# Side-chain swaps in a nanobody against an ABM domain-containing protein

The target is an ABM domain-containing protein from Gammaproteobacteria: MKFGMQAILTAVPNEGNALAKIMLEAASIVAPVKGCERYIVQQSLTDDTKILITEVWASQEDHQASLSNEQVQALIARAKPIIATMEYHPAQFLGGYGC

The starting nanobody, numbered sequentially along its chain, is: QVQLQESGGGLVQAGGSLRLSCAASGNTSNIGEMGWYRQAPGKEREFVAGIYYLSTKYADSVKGRFTISRDNAKNTVYLQMNSLKPEDTAVYYCAAKVFFDLDPYWGQGTQVTVSS

Computed backbone of the complex, before any changes:
């Protein structure tokens, strides 16, 4: 079963652009990771501190394993100080247009 | 911050059953993996069971006897322990991995004692 994740990461005030840049680096880091099929970063037009992440993985196990990747852990350490809140919505990936 | 509260431990005869619970409170929306570890006297803490959304894993020594489950509405993980053996005697610890935290959170532990 393909695994989806919808995440909203809200930066501390005035750090939305910085968080967006870090999350684009995350996309580059996870692109070659086993099972990563999509990692899309969007910045909200109504609140630029909100960074929207859409992920698709071949399995839940592949997503779980990616969290132990050393480059991922290093990115987490850089991003965490400028994140105010995090919201995670795990999902079964059902498909759709553009995928 | 996440706080974990275990319950359900106790004394049971071999062949019996217990159900452990671990209730999470605080910022629980960021919890990814939850699980159970145990530590017998004089031994290292060892993995027992883990749950990551719909995916479960078990230590070989407990497969077929223990079942992990999670109630997302209550932010609670359970360990149903059946066919208990004296070798299962240990302090059982709940653990939770929170996204963007590098170290897991641990509960205080609950004693399980299986008498012959």
């Amino acid at each position: 079963m393909k695994f989806g994740m919808q995440a909203i990461l809200t930066a501390v005030p005035n750090e939305g652009n910085a968080l967006a840049k870090i999350m684009l680096e995350a996309a580059s880091i996870v692109a070659p990771v086993k099972g990563c099929e999509r990692y899309i970063v969007q910045q909200s037009l109504t609140d630029d501190t909100k960074i929207l992440i859409t992920e698709v993985w071949a399995s839940q196990e592949d997503h779980q394993a990616s969290l132990s990747n050393e480059q991922v852990q290093a990115l987490i350490a850089r991003a965490k100080p400028i994140i105010a809140t995090m919201e995670y919505h795990p999902a079964q990936f059902l498909g759709g247009y553009g995928c | 911050q996440v706080q974990l509260q275990e319950s359900g431990g106790g004394l049971v005869q071999a062949g019996g059953s217990l159900r452990l619970s671990c209730a999470a409170s605080g910022n629980t929306s960021n919890i990814g993996e939850m699980g159970w570890y145990r530590q017998a006297p004089g031994k290292e803490r060892e993995f027992v069971a883990g749950i990551y959304y719909l995916s479960t894993k078990y230590a070989d020594s407990v497969k077929g006897r223990f079942t992990i489950s999670r109630d997302n509405a209550k932010n609670t993980v359970y360990l149903q322990m059946n066919s208990l053996k004296p070798e299962d005697t240990a302090v059982y610890y709940c653990a939770a991995k929170v996204f963007f935290d590098l170290d897991p959170y641990w509960g205080q532990g609950t004693q399980v004692t299986v008498s012959s």

No measured data enter this document; structures and effects alike are predicted.

1. What does Y53R + F100Y do to the starting nanobody, our working design? The pair is predicted to be strongly deleterious. Y53 in CDR2 rests on target F3, M5 and P90, while F100 in CDR3 sits among target L9, I76, A79, I83 and M86. A charge and a hydroxyl plausibly suit these nonpolar patches poorly, though the mutant cannot be placed reliably enough to read its contacts.

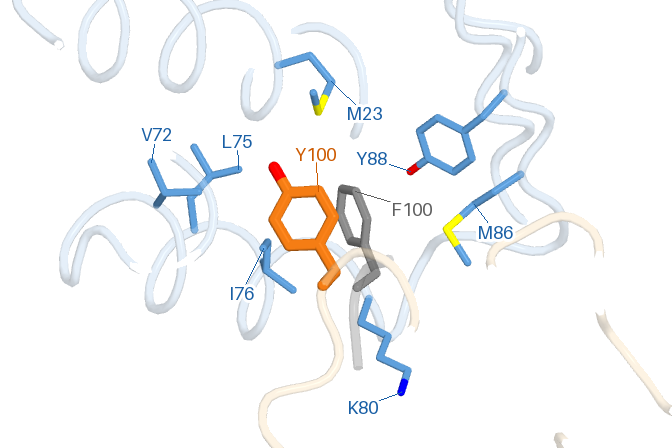
F100Y is overlaid on the earlier pose near target I76, K80 and M86, with the old side chain gray, the new one orange and target residues blue. These views use one predicted model apiece and draw its polar contacts as dashes; the discussion ignores those that don't recur across predictions.

2. How does Y52L + F99L compare? Predicted affinity is lower. Binder Y52 lies against target Q60 and Q64 and hydrogen-bonds to H63, and binder F99 touches target L67 and Y88. Leucine is hydrophobic but shorter than either aromatic side chain. With no dependable model of the new complex, the cost cannot be assigned to one swap.

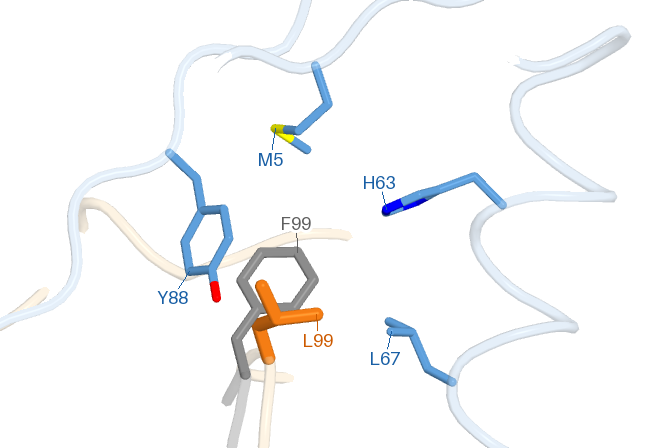
F99L is shown with target M5, H63, L67 and Y88.

3. What follows from E33H + L102G? This mutant is expected to reduce affinity sharply, and its placement is uncertain. E33 in CDR1 hydrogen-bonds to target Q64, and L102 in CDR3 leans on target Q73 and I76. Histidine may not reproduce that bond, while glycine removes the packing side chain and may loosen the loop.

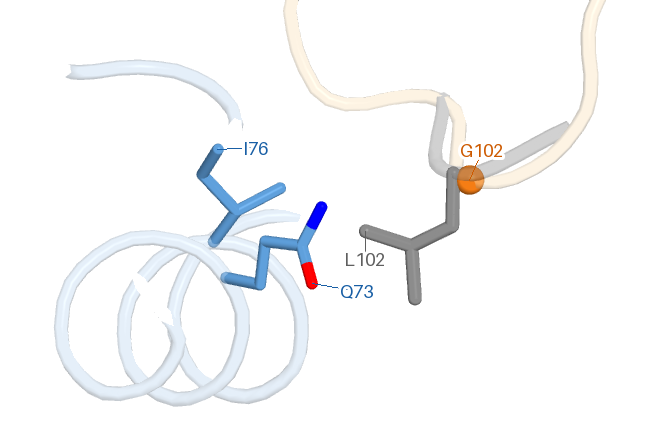
L102G is overlaid on the earlier pose beside target Q73 and I76.

4. Does E33Y + F99Y help or hurt? Predicted affinity is much lower. A bulky ring replaces the binder glutamate that bonds to target Q64, and the ring beside target L67 and Y88 gains a hydroxyl. Crowding is possible, but no trustworthy arrangement emerges to show which swap matters.

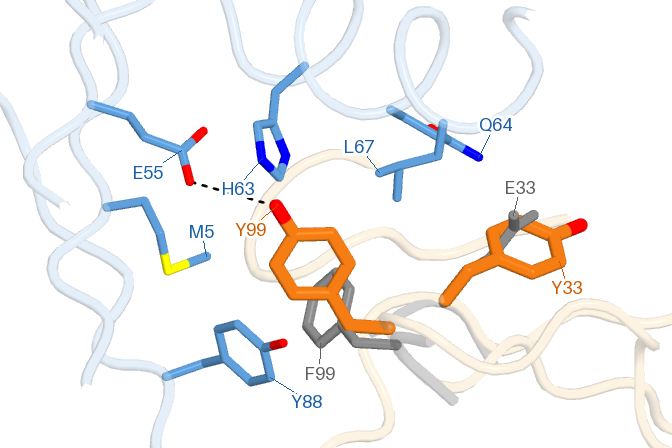
E33Y + F99Y is shown with target H63, Q64, L67 and Y88.

5. What is the effect of F100A + D101G? It is predicted to be highly deleterious. Alanine cannot fill the hydrophobic pocket around target I76, I83 and M86 as phenylalanine does, and glycine gives up the salt bridge from binder D101 to target K80. Either loss could explain why the mutant finds no convincing position.

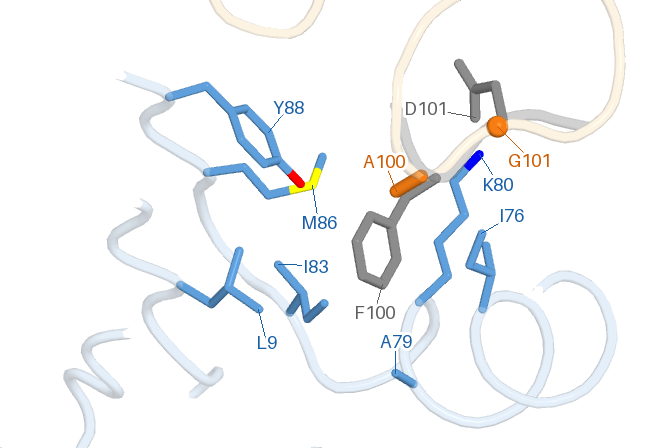
F100A + D101G is overlaid on the earlier pose near target I76, K80, I83 and M86.

6. How does N30K + Y53R fare? A large drop in affinity is expected, and the new contacts are unresolved. N30 in CDR1 touches target M86, so both swaps bring positive charge to positions facing nonpolar side chains. Y53R also appears in mutant 1, which casts suspicion on it without isolating it.

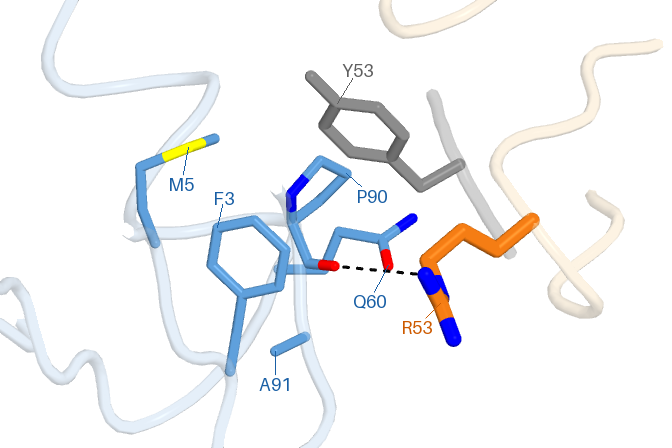
Y53R is shown with target F3, M5, Q60 and P90.

7. What happens with S55K + F99L? Predicted affinity is far lower. Binder S55 hydrogen-bonds to target E61, so lysine might seem a natural partner for that acid, but no reliable structure supports a salt bridge. F99L again removes the ring beside target L67 and Y88, which may contribute.

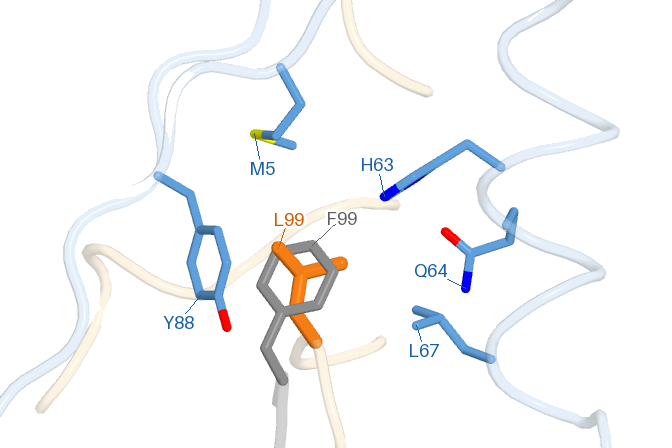
F99L is shown among target M5, H63, Q64, L67 and Y88.

8. Which way does Y53P + L102F move affinity? It is expected to reduce it greatly, leaving the binding geometry unclear. Proline removes the ring lying on target F3, M5 and P90 and constrains the CDR2 backbone. Phenylalanine may also be too bulky for the spot beside target Q73 and I76.

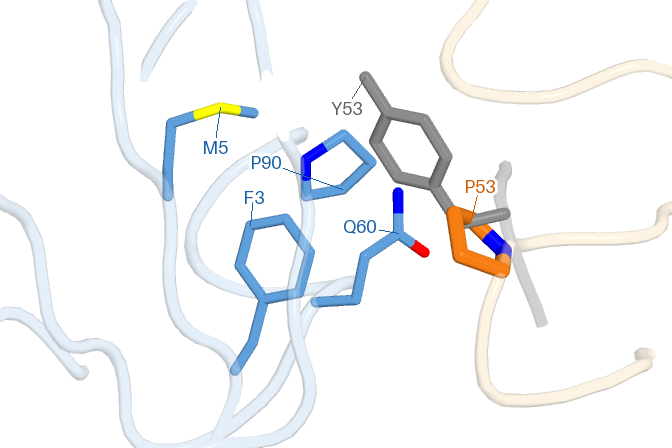
Y53P is shown with target F3, M5, Q60 and P90.

9. What does Y52F + Y53M yield? The mutant is predicted to be severely deleterious. Binder position 52 loses the hydroxyl available to bond with target H63, and position 53 trades a flat ring for a flexible chain. Hydrophobicity alone may be insufficient near target P90, although the new contacts cannot be established.

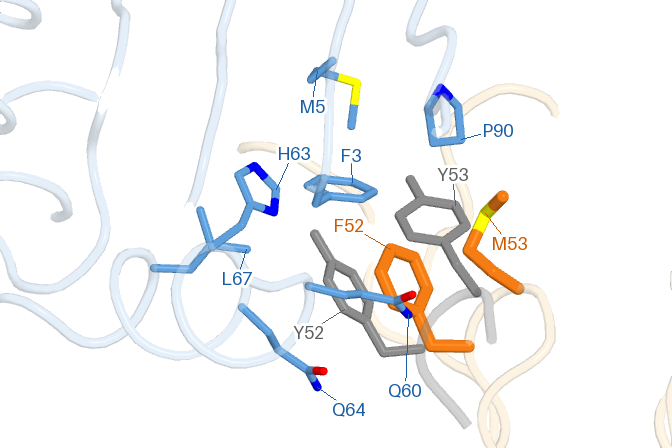
Y52F + Y53M is shown with target F3, Q60, H63 and P90.

10. How does Y53K + L102I turn out? Predicted affinity is much lower, with no settled binding mode. Isoleucine keeps an aliphatic side chain for target Q73 and I76, whereas lysine brings charge toward target F3, M5 and P90. Y53K is the more drastic swap and the likelier cause, by inference only.

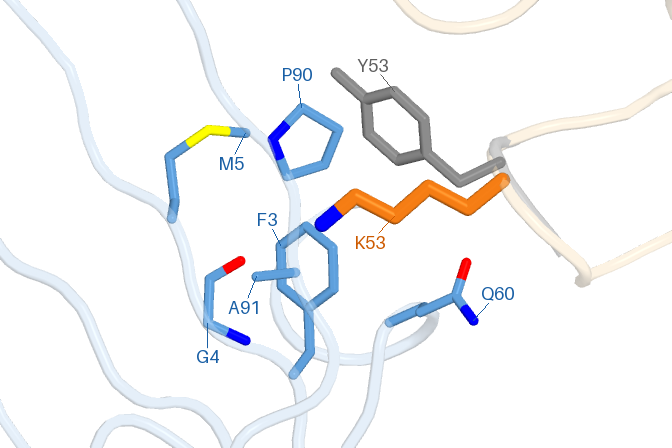
Y53K is overlaid on the earlier pose near target F3, M5 and P90.

11. What comes of D101G + L102Y? The pair is expected to reduce affinity steeply. As in mutant 5, the binder loses the acid that pairs with target K80, and here a large polar ring also replaces the leucine by target Q73 and I76. The modelled complex is too uncertain to separate these effects.

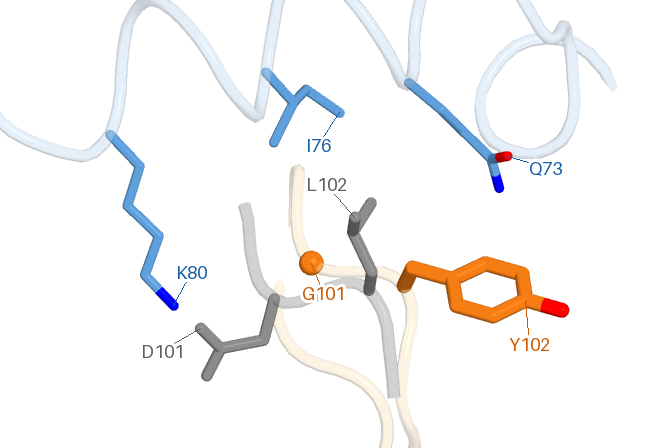
D101G + L102Y is overlaid on the earlier pose beside target Q73, I76 and K80.

12. Is N30M + F100V beneficial, neutral or deleterious? It is predicted to be deleterious. Both original binder residues touch target M86, and valine probably reaches less deeply than phenylalanine toward target L9 and I83. Lacking a reliable structure, we cannot say why the loss is milder than in mutants 1 and 5.

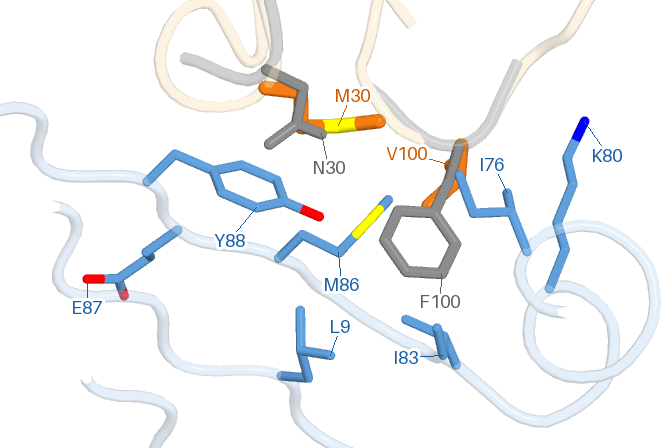
N30M + F100V is shown with target L9, I83, M86 and Y88.

13. What is the effect of Y52S + S55Y? Predicted affinity is higher, and this mutant becomes the working design. Binder S52 hydrogen-bonds to target Q60, replacing the tyrosine's bond to H63. Binder Y55 gives up the serine's bond to target E61 but lies across Q60, E61 and Q64.

The nanobody also shifts. Its Y53 leaves target F3 and gains a backbone hydrogen bond to Q60, while its L54 reaches target M1 and F3. Binder N30 loses its contact with target M86, and binder E33 its bond to target Q64. Relocating the ring may let CDR2 settle better against this polar helix, but neither swap can claim the gain alone.

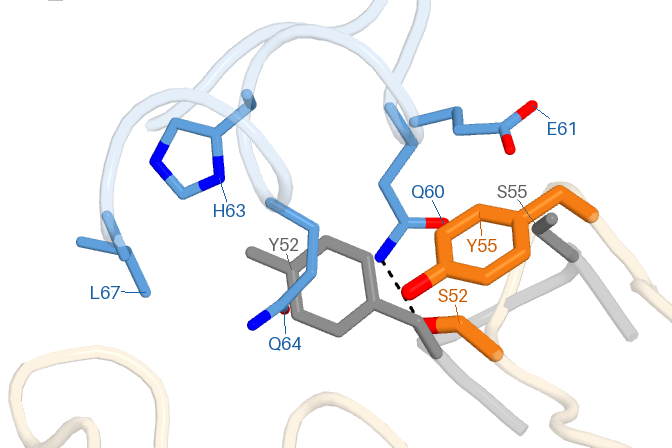
Y52S + S55Y is shown with target Q60, E61, H63 and Q64.

14. How does Y53D + F100V compare with the new working design? It is predicted to be strongly deleterious, and cannot be placed with confidence. In the working design, Y53 rests on target Q60 and P90, and F100 on target I76, K80, I83, M86 and Y88. Both swaps shrink a ring to a short side chain, probably sacrificing packing, and aspartate adds charge.

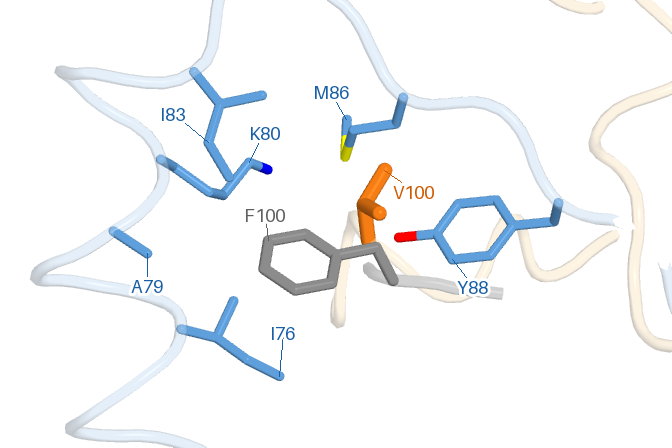
F100V is overlaid on the earlier pose near target I76, K80, I83 and M86.

15. What happens with L54Q + D101N? Predicted affinity is far lower. Binder L54 touches target M1, F3 and Q60, a partly nonpolar surface that glutamine may suit less well. Asparagine keeps the shape of binder D101 but lacks the charge for a salt bridge with target K80. Both explanations are tentative, since the mutant's contacts are undetermined.

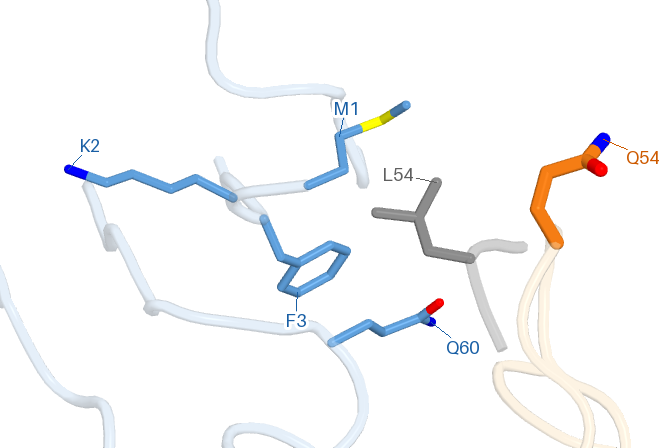
L54Q is overlaid on the earlier pose beside target M1, F3 and Q60.

16. Does F99Y + L102I help or hurt? It is expected to enhance affinity greatly, and both swaps join the working design. Binder Y99 keeps the ring's contacts with target M5, H63 and Y88 but loses P90. Where binder L102 reaches only target Q73 after the shift, I102 also meets I76 and A77. Between them, binder F100 gains target M23 and A79 and leaves Y88, suggesting a snugger fit of CDR3 against the helices.

These same swaps appear in the deleterious mutants 4 and 10, with other partners and the original CDR2 positions 52 and 55. A poor result for a pair therefore need not condemn both members.

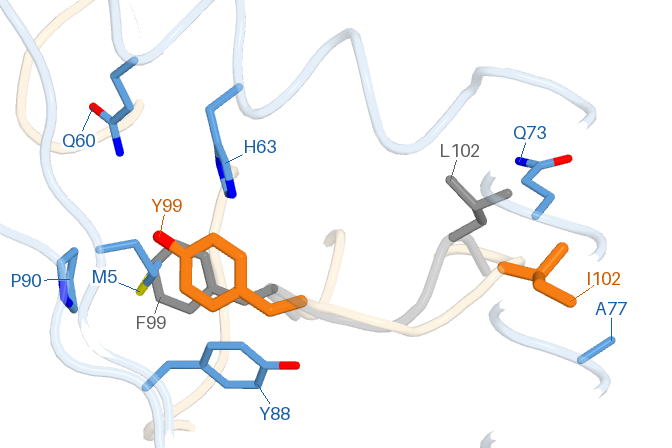
F99Y + L102I is shown with target M5, H63, Q73, A77 and Y88.

17. What does Y55F + F100L yield? Predicted affinity falls sharply, and no clear binding mode remains. Binder Y55, beside target Q60 and E61, loses its hydroxyl. Binder F100 is enclosed by target M23, L75, I76, A79, K80, I83 and M86, a pocket that leucine may underfill, consistent with the alanine and valine mutants.

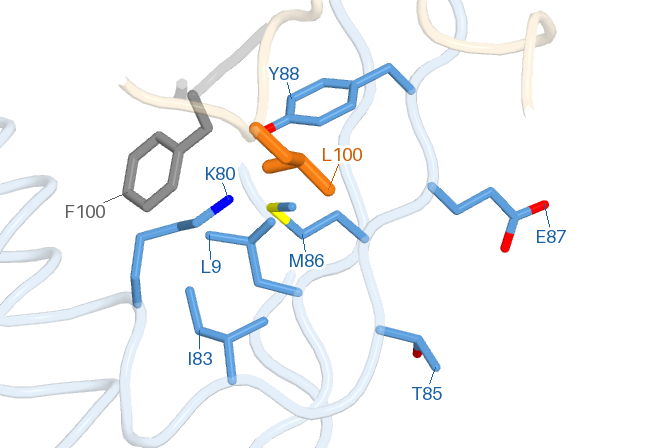
F100L is overlaid on the earlier pose near target L9, K80, I83 and M86.

18. How does N30T + Y99R fare? The pair is predicted to be highly deleterious. In the working design, N30 hydrogen-bonds to the backbone of target M86 and touches Y88. Threonine may be too short for that bond, and arginine puts a flexible cation where a ring meets target M5, H63 and Y88. The new geometry is too doubtful to confirm either idea.

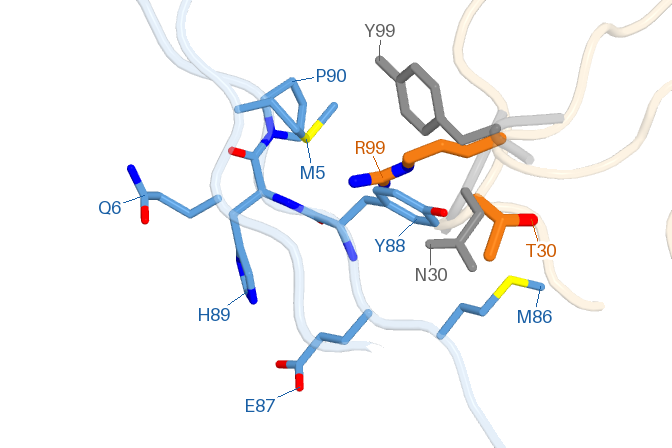
N30T + Y99R is overlaid on the earlier pose near target M5, M86 and Y88.

19. What follows from Y99W + F100L? It is expected to reduce affinity by a wide margin, again without a dependable structure. Tryptophan may crowd target M5, H63 and Y88, while leucine offers less surface to the neighbouring pocket. F100L is shared with mutant 17 but is never tested alone.

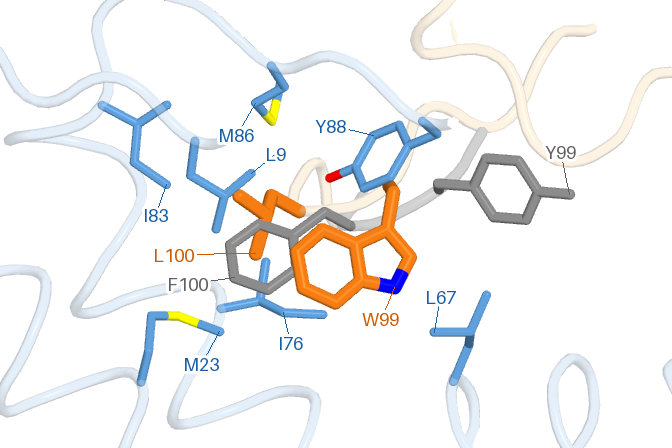
Y99W + F100L is shown with target M23, L67, I76, M86 and Y88.

The best design overall carries Y52S + S55Y + F99Y + L102I. Its predicted affinity is much higher than that of the starting nanobody, and its interface is modelled with moderate confidence.

Its sequence is: QVQLQESGGGLVQAGGSLRLSCAASGNTSNIGEMGWYRQAPGKEREFVAGISYLYTKYADSVKGRFTISRDNAKNTVYLQMNSLKPEDTAVYYCAAKVYFDIDPYWGQGTQVTVSS

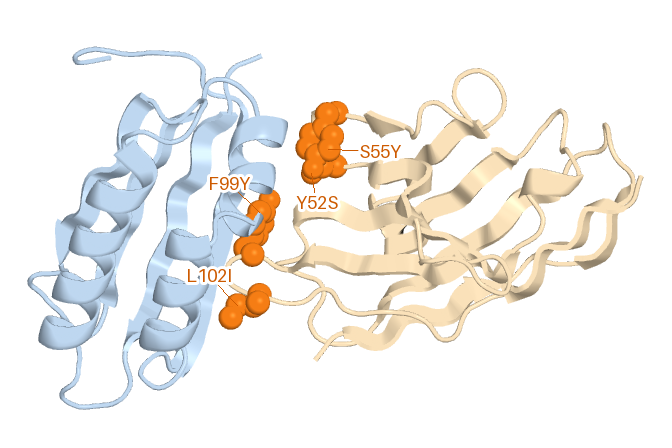
The whole final complex shows the target in pale blue and the binder in pale orange, with side chains that differ from the start as orange spheres.

What does this target want from a binder? Every swap comes in a pair, so preferences at single positions are inferences. In CDR3, the predictions favor phenylalanine at 100 for the pocket around target I76, I83 and M86, and an acid at 101 for target K80. Flanking these, they favor tyrosine at 99 against target M5, H63 and Y88, together with isoleucine at 102 along target Q73, I76 and A77.

In CDR2, they favor a small hydrogen-bonding serine at 52 combined with tyrosine at 55, facing target Q60 and E61, while retaining tyrosine at 53 for target P90 and leucine at 54 for target M1 and F3. CDR1 keeps N30 by the backbone of target M86 and E33 beside target Q64. The predictions disfavor mutants that replace binder Y53 or F100, remove the charge at 101, make 54 polar, put leucine, arginine or tryptophan at 99, or put glycine or an aromatic ring at 102.